The target was the LPS export ABC transporter periplasmic protein LptC from Thermoflavifilum.

Target sequence: MMLRVDQYMGLLAAGLVLCVNTGCVNKLEDIHALHAPFINVETADSVRILYSQNGRVRAEIQAPYLKHYQTDTPRVVMYGGLQAHFFNDSLQVESTLTAEKGVLYEENNRIAVEHHVVVMNVKGERLECDSLYWDPSRQIFVAPGRVKITTASQLIYGKGLEASADFTTYKVLQVENSQIMVNKSELPGS

Starting minibinder: MFDPANRAYRLELDLDRRTMLAIPAEDPSRRREVPLTDDEVAAIAAGFARDGDRDAEAERLPDGSTRFRFFADGERLNITVPPLN

Predicted structure:
């Protein structure tokens, strides 16, 4: 605790060592923190962002690196690989997302992630795409490009996807060549 | 994940060509391709468009054909494939 400088200061006789200034070294670290907020771009490690809507946490996003641009287009860029958890109304994780890069546009709350986007939901279903963004007007995630969905019995390929905020429901816009695995013993009564 | 040890068939769907290829797990060389109608393609695409809760089922019929039943949750699509033997 740098607040113990006053006890140290008792040892300095006429060598008014300006230990007052050395005692302000923790204030120097505080000054560095002030400089960081006033610089338009900064990088930090082990970044954790909570996204809330209507007073409820909807997502937790983690990345090793972040740049915060305080320009005419204010935005947060997360890179070096990111992981997100999406929550239901009971704050239980219903899906996770990984990607190489993400951008949050602060003016309109638009969120985009890209490069090797993978989503896993609690059903064990896996979504893969190259680009995914949040559409605030429709309150859905949109993958505009090709998607691959893997379930216990299906491989679904398509172009375009719309998904709920927690990825528990989704819609593939243009289904392409897909595969279904059929079990031998699943015979219902007619 | 897929568990091929319990799978009887793999169905490969080509919605642009409107075909379904039924591939028996025991002998993939005895595959059979059947055409799909426009209504069947639309139903399959609609089923895949929603979440992955829809499984296909297979039933061997007395005449040796195989009936594939899609979207068992209240919506029925049956596609019958002639004997694969």
């Amino acid at each position: 605790m740098m607040l113990r400088v006053d006890q140290y200061m008792g040892l300095l006789a006429a060598g008014l060592v300006l230990c007052v200034n050395t005692g302000c070294v923790n204030k120097l670290e505080d000054i560095h923190a002030l400089h960081a907020p006033f610089i338009n771009v900064e990088t930090a490690d082990s970044v954790r962002i909570l996204y809330s809507q209507n007073g409820r946490v909807r997502a937790e996003i983690q990345a090793p690196y972040l740049k915060h641009y305080q320009t005419d287009t204010p935005r947060v860029v997360m890179y070096g690989g990111l992981q997100a958890h999406f929550f239901n109304d009971s704050l239980q994780v219903e899906s996770t997302l990984t990607a190489e890069k993400g951008v949050l546009y602060e003016e309109n709350n638009r969120i985009a992630v890209e490069h090797h986007v993978v989503v896993m939901n609690v059903k064990g279903e896996r979504l893969e795409c190259d680009s995914l963004y949040w559409d605030p007007s429709r309150q859905i995630f949109v993958a505009p490009g090709r998607v691959k969905i893997t379930t216990a019995s299906q491989l679904i390929y398509g172009k375009g996807l719309e998904a709920s905020a927690d990825f528990t429901t989704y819609k593939v816009l243009q289904v392409e060549n897909s595969q279904i695995m059929v079990n031998k013993s699943e015979l219902p009564g007619s | 994940m897929f568990d091929p040890a319990n799978r009887a068939y793999r169905l490969e769907l080509d919605l642009d060509r409107r075909t379904m290829l039924a591939i028996p797990a025991e002998d993939p060389s005895r595959r059979r391709e059947v055409p799909l109608t426009d209504d069947e393609v639309a139903a399959i695409a609609a089923g895949f468009a929603r979440d992955g809760d829809r499984d296909a089922e297979a039933e061997r019929l007395p005449d040796g054909s195989t009936r594939f039943r899609f979207f068992a949750d209240g919506e029925r699509l049956n596609i019958t494939v002639p004997p694969l033997n």

Every structure here, and every verdict on whether a mutation helped, hurt or left binding alone, was computed rather than measured.

## Mutant 1: position 53

If the binder underwent D to I at position 53, its complex with the target was predicted to form far more readily. The aspartate, in a loop, had only grazed target E125. Isoleucine lay against target Q154 and I180 and made a backbone hydrogen bond to S153. Removing a charge near the nonpolar I180 may have mattered as much as the added packing. This mutant became the incumbent, the design to build on.

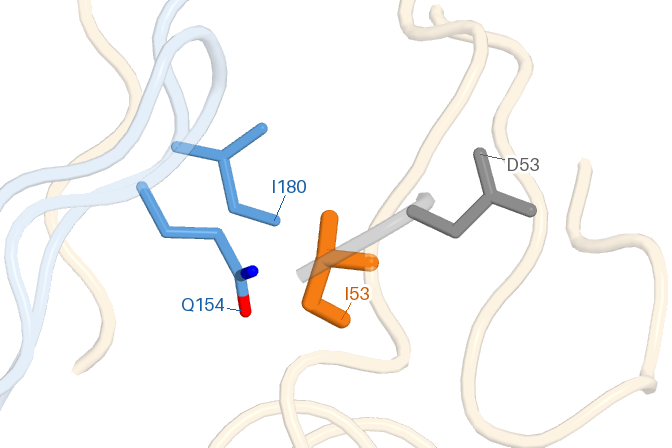
D to I at position 53 near target Q154 and I180, with the old binder laid onto the new pose, the old side chain gray, the new orange and target residues blue. Here and below, any dashes link polar atoms that lie close in one sampled model; some don't hold up in repeat predictions, and the text doesn't count them.

## Mutant 2: position 70

The form with F to Q at position 70 was predicted to grip the target far less tightly. Phenylalanine had reached from the fifth strand to target I180, whereas glutamine found no lasting contact. A polar amide was probably a poor cover for that greasy surface. The incumbent stayed.

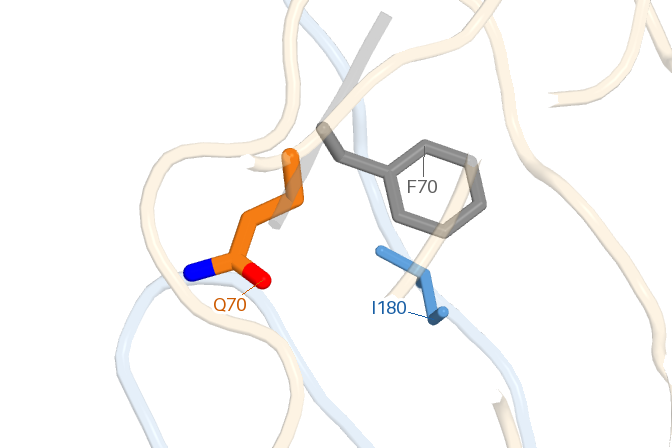
F to Q at position 70, beside target I180.

## Mutant 3: positions 5, 49 and 69

With A to S at position 5, A to I at position 49 and R to K at position 69, the modelled interaction was greatly weakened. Binder positions 5 and 69 at most brushed the target. In the helix, I49 kept the backbone hydrogen bond to target V172 and added contact with V175. Crowding there was plausible, but no single mutation could be blamed, and all were dropped.

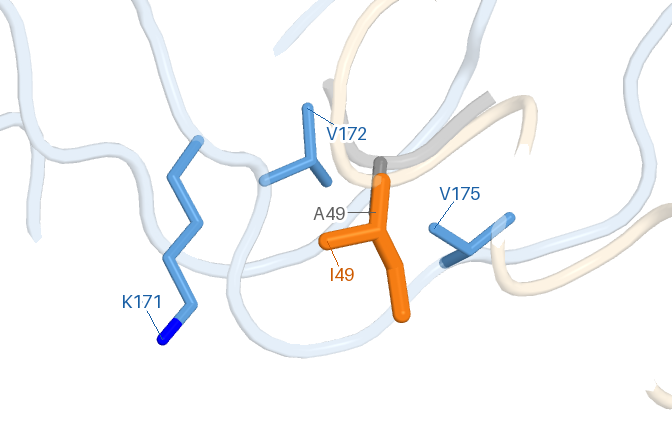
A to I at position 49, with target K171, V172 and V175.

## Mutant 4: position 57

Given E to A at position 57, the complex was expected to form about as readily. This fourth-strand glutamate had merely skimmed target V182, N183 and S185, so there was presumably little to lose. The incumbent held.

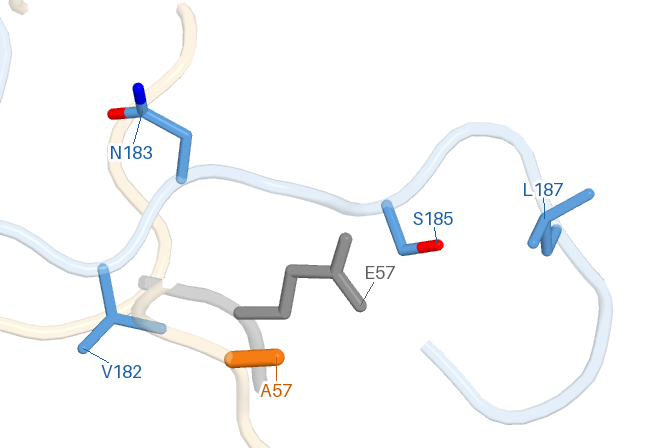
E to A at position 57, near target V182, N183, S185 and L187.

## Mutant 5: position 49

The binder with A to L at position 49 gripped far less tightly in the prediction and was set aside. Leucine retained the backbone bond to target V172 and pressed against V172 and V175. Both larger residues had now added contact in mutants that fared badly, suggesting that the helix needed a small side chain to sit properly here.

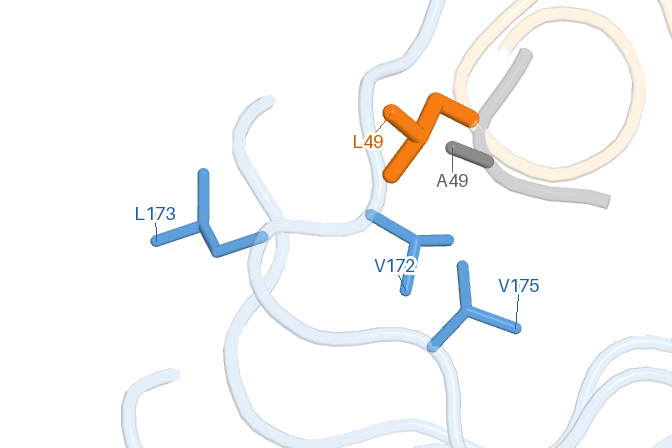
A to L at position 49, with target V172, L173 and V175.

## Mutant 6: position 9

In the mutant with Y to L at position 9, the computed interaction was preserved. This first-strand residue lost its packing against target V182 but kept its backbone hydrogen bond there, while other contacts shifted. The aromatic ring seemed dispensable, though with nothing gained, tyrosine stayed.

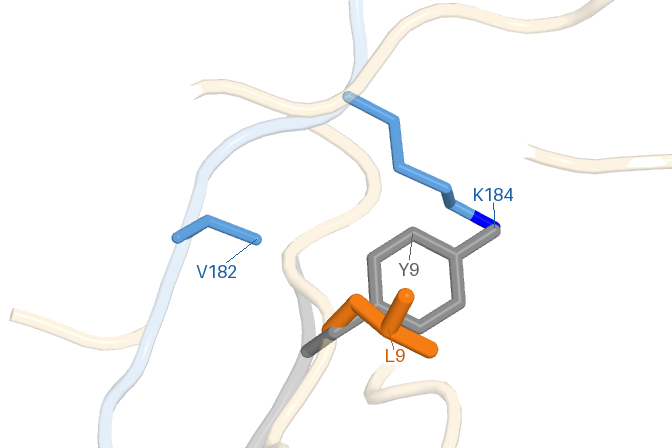
Y to L at position 9, beside target V182 and K184.

## Mutant 7: positions 48, 54 and 59

If the binder took F to L at position 48, R to K at position 54 and E to D at position 59, the complex was predicted to form about as readily. From the helix, L48 still reached target I156, V175 and S178, though no longer Q154, Q179 or I180. Binder residue 54 remained free, and D59 hydrogen-bonded to target S185. A smaller hydrophobe apparently sufficed at 48 in this company. None was kept.

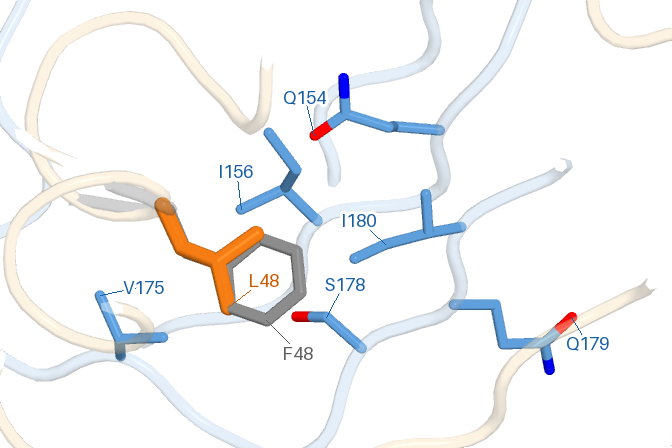
F to L at position 48, among target Q154, I156, V175, S178, Q179 and I180.

## Mutant 8: position 13

The form with L to F at position 13 was modelled to grip about as tightly. Either residue rested on target I180 and paired its backbone with S178, so this first-strand site seemed to accept both sizes of hydrophobe. The incumbent stood.

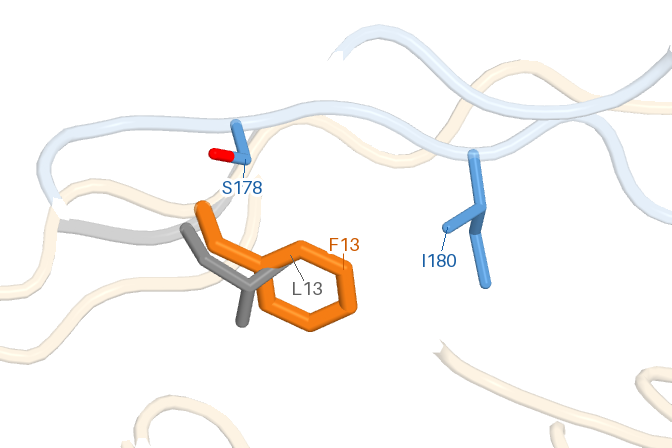
L to F at position 13, with target S178 and I180.

## Mutant 9: positions 9, 48 and 69

With Y to R at position 9, F to Q at position 48 and R to L at position 69, the predicted interaction was severely weakened. The binder could not be placed reliably, leaving no contacts to interpret. Losing the ring over target I156, V175 and I180 was a reasonable suspect, but an unproven one. The mutant was discarded.

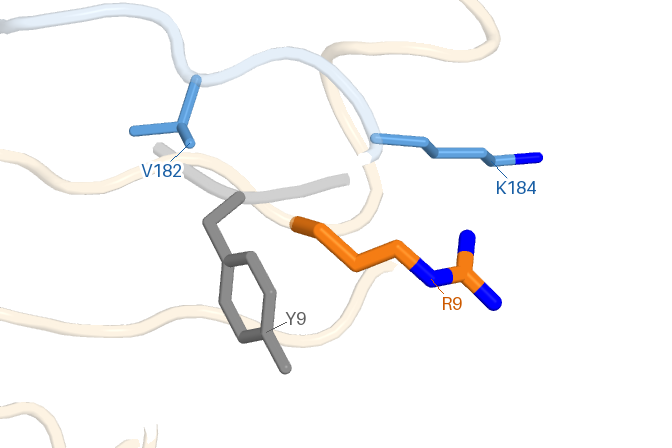
Y to R at position 9 near target V182 and K184, with the mutant laid onto the incumbent's pose.

## Mutant 10: position 59

After E to M at position 59, the complex was expected to form about as readily. Glutamate had hydrogen-bonded to the backbone of target G189 and S190, while methionine held on to nothing. Bonds to a chain's tip, which is often mobile, were perhaps worth little. Glutamate remained.

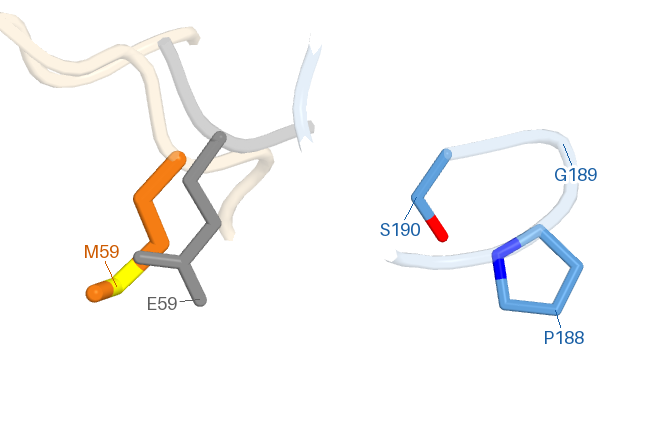
E to M at position 59, near target P188, G189 and S190.

## Mutant 11: positions 7, 13 and 60

The binder carrying R to P at position 7, L to F at position 13 and R to D at position 60 was predicted to grip more tightly. Proline gave up hydrogen bonds to target A152 and N183 but stayed against M181, possibly stiffening its loop. On the fourth strand, D60 formed a salt bridge with target K184, where arginine had lacked a steady partner. Binder F13 still lay on target I180 and had been neutral alone, which pointed to the other mutations or to the combination. All three entered the new incumbent.

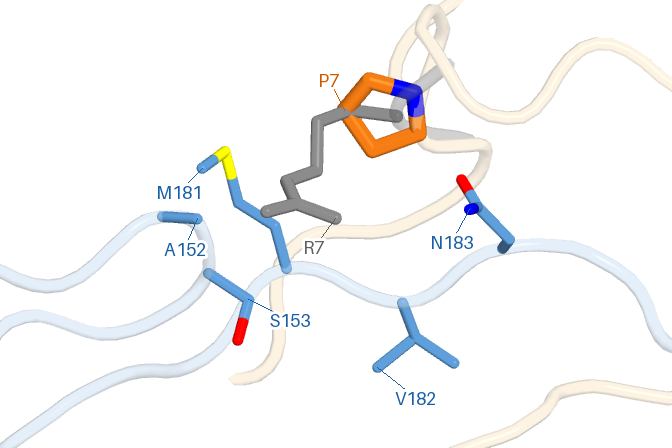
R to P at position 7, with target A152, S153, M181, V182 and N183.

## Mutant 12: position 51

In the mutant with D to G at position 51, the modelled interaction was maintained. This loop aspartate had no persistent contact in the incumbent, and glycine only brushed target Y170. Simply removing the side chain achieved little, so the mutation was not retained.

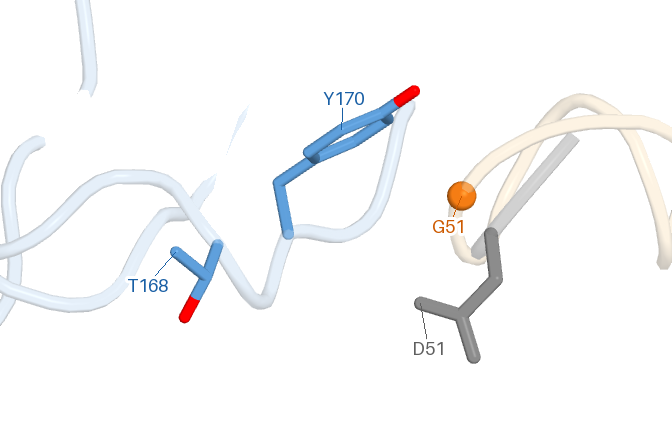
D to G at position 51, near target T168 and Y170.

## Mutant 13: position 53

If the binder underwent I to G at position 53, the complex was computed to form about as readily. Glycine lost both the packing against target I180 and a backbone hydrogen bond to Q154, so these contacts did not explain the tie. Perhaps the earlier gain here had come mostly from shedding aspartate. Isoleucine stayed.

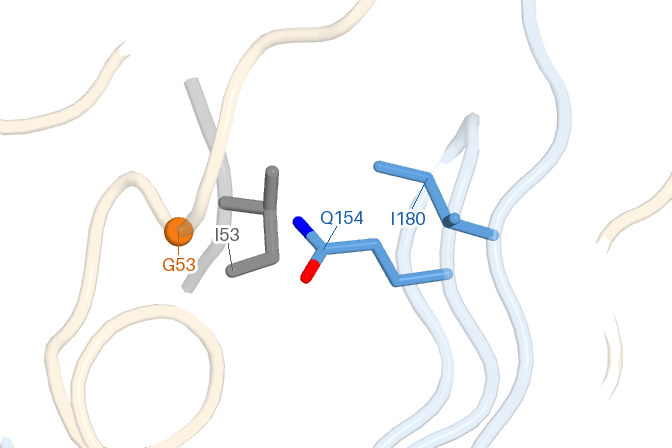
I to G at position 53, beside target Q154 and I180.

## Mutant 14: position 59

The form with E to D at position 59 was predicted to hold on about as tightly. The shorter acid turned a glancing contact with target S185 into a hydrogen bond, which may just have replaced one to water. The incumbent was unchanged.

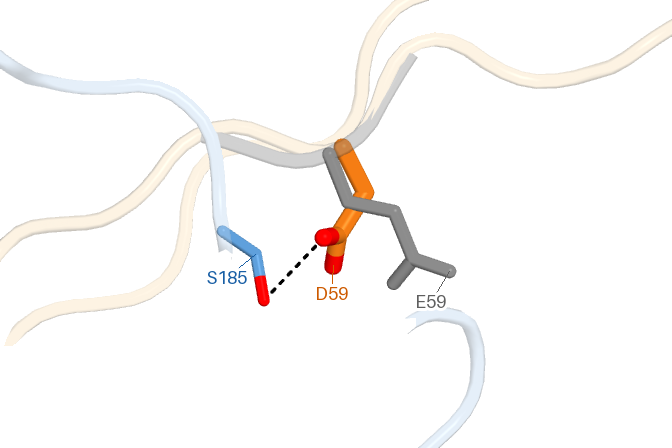
E to D at position 59, with target S185.

## Mutant 15: position 16

With D to E at position 16, the computed interaction was preserved. Both acids only skirted target N177 from a loop, so the extra length seemed immaterial, and aspartate was kept.

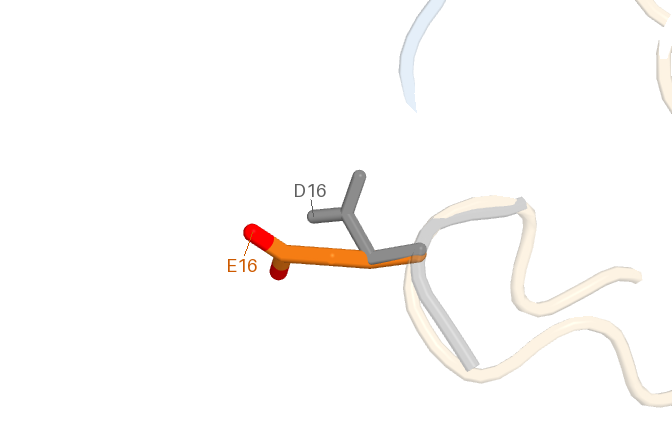
D to E at position 16, with no target residue close enough to draw.

## Mutant 16: position 51

Given D to V at position 51, the complex was predicted to form more readily. Where aspartate had been idle, valine nestled against target E125, I149, I156 and Y170 and made a backbone hydrogen bond to Q154. Since glycine had brought no benefit, the gain probably came from filling this largely nonpolar patch. This mutant became the incumbent.

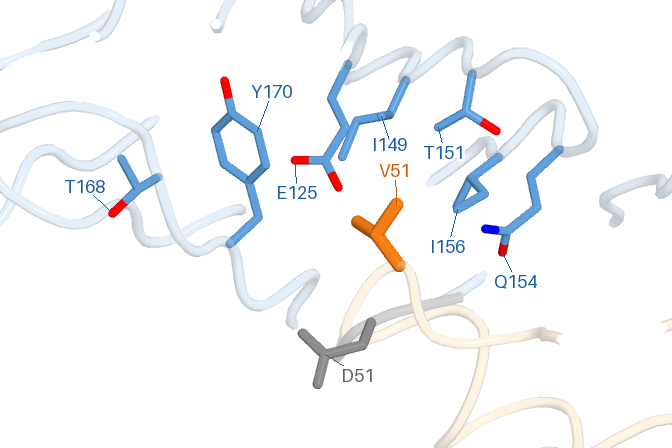
D to V at position 51, among target E125, I149, T151, Q154, I156, T168 and Y170.

## Mutant 17: positions 3, 16 and 53

In the mutant with D to T at position 3, D to S at position 16 and I to N at position 53, the predicted interaction was weakened. The first two sites scarcely met the target. Asparagine lost isoleucine's contacts with target Q154 and I180, and binder V51 lost its bond to Q154. A polar side chain at 53 may have been worse than none, though that mutation was not tested alone. The incumbent survived.

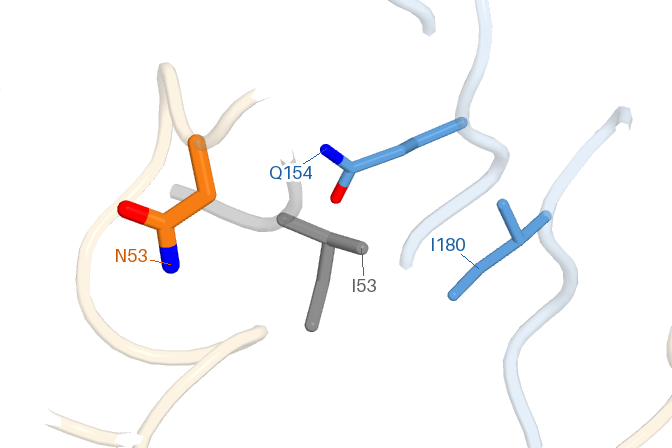
I to N at position 53, beside target Q154 and I180.

## What the predictions favored

The best design was mutant 16, predicted to bind far better than the start, with P7, F13, V51, I53 and D60 as its changed residues.

Its sequence: MFDPANPAYRLEFDLDRRTMLAIPAEDPSRRREVPLTDDEVAAIAAGFARVGIRDAEAEDLPDGSTRFRFFADGERLNITVPPLN

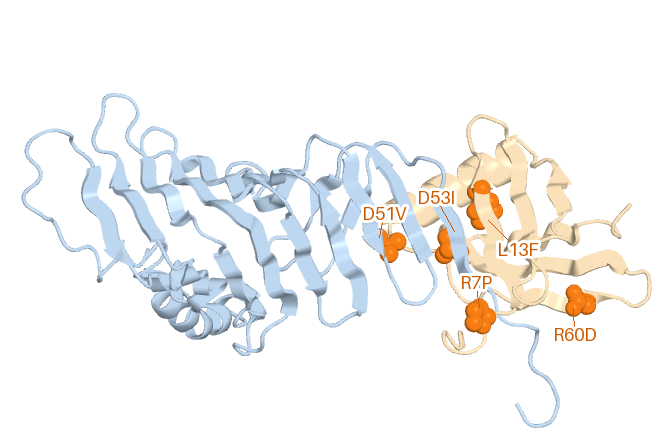
The whole complex, with the target pale blue, the binder pale orange and side chains that differed from the start as orange spheres.

The predictions favored a binder whose first strand paired with target S178, I180 and V182 through the backbone of positions 8, 9, 11 and 13. Around that pairing they favored hydrophobic side chains: binder L11, F13, F48 and F70 on target I180, with F48 also covering I156 and V175, and binder V51 against target I149, I156 and Y170. Proline at 7 and an acid at 60, facing target K184, were supported only as part of a combination.

Binder positions 16, 57 and 59 tolerated the substitutions tried, and 53 accepted isoleucine or glycine. What the predictions advised against was bulk in place of alanine at 49, a polar residue at 70, aspartate at 53 and, less certainly, asparagine at 53 or glutamine at 48.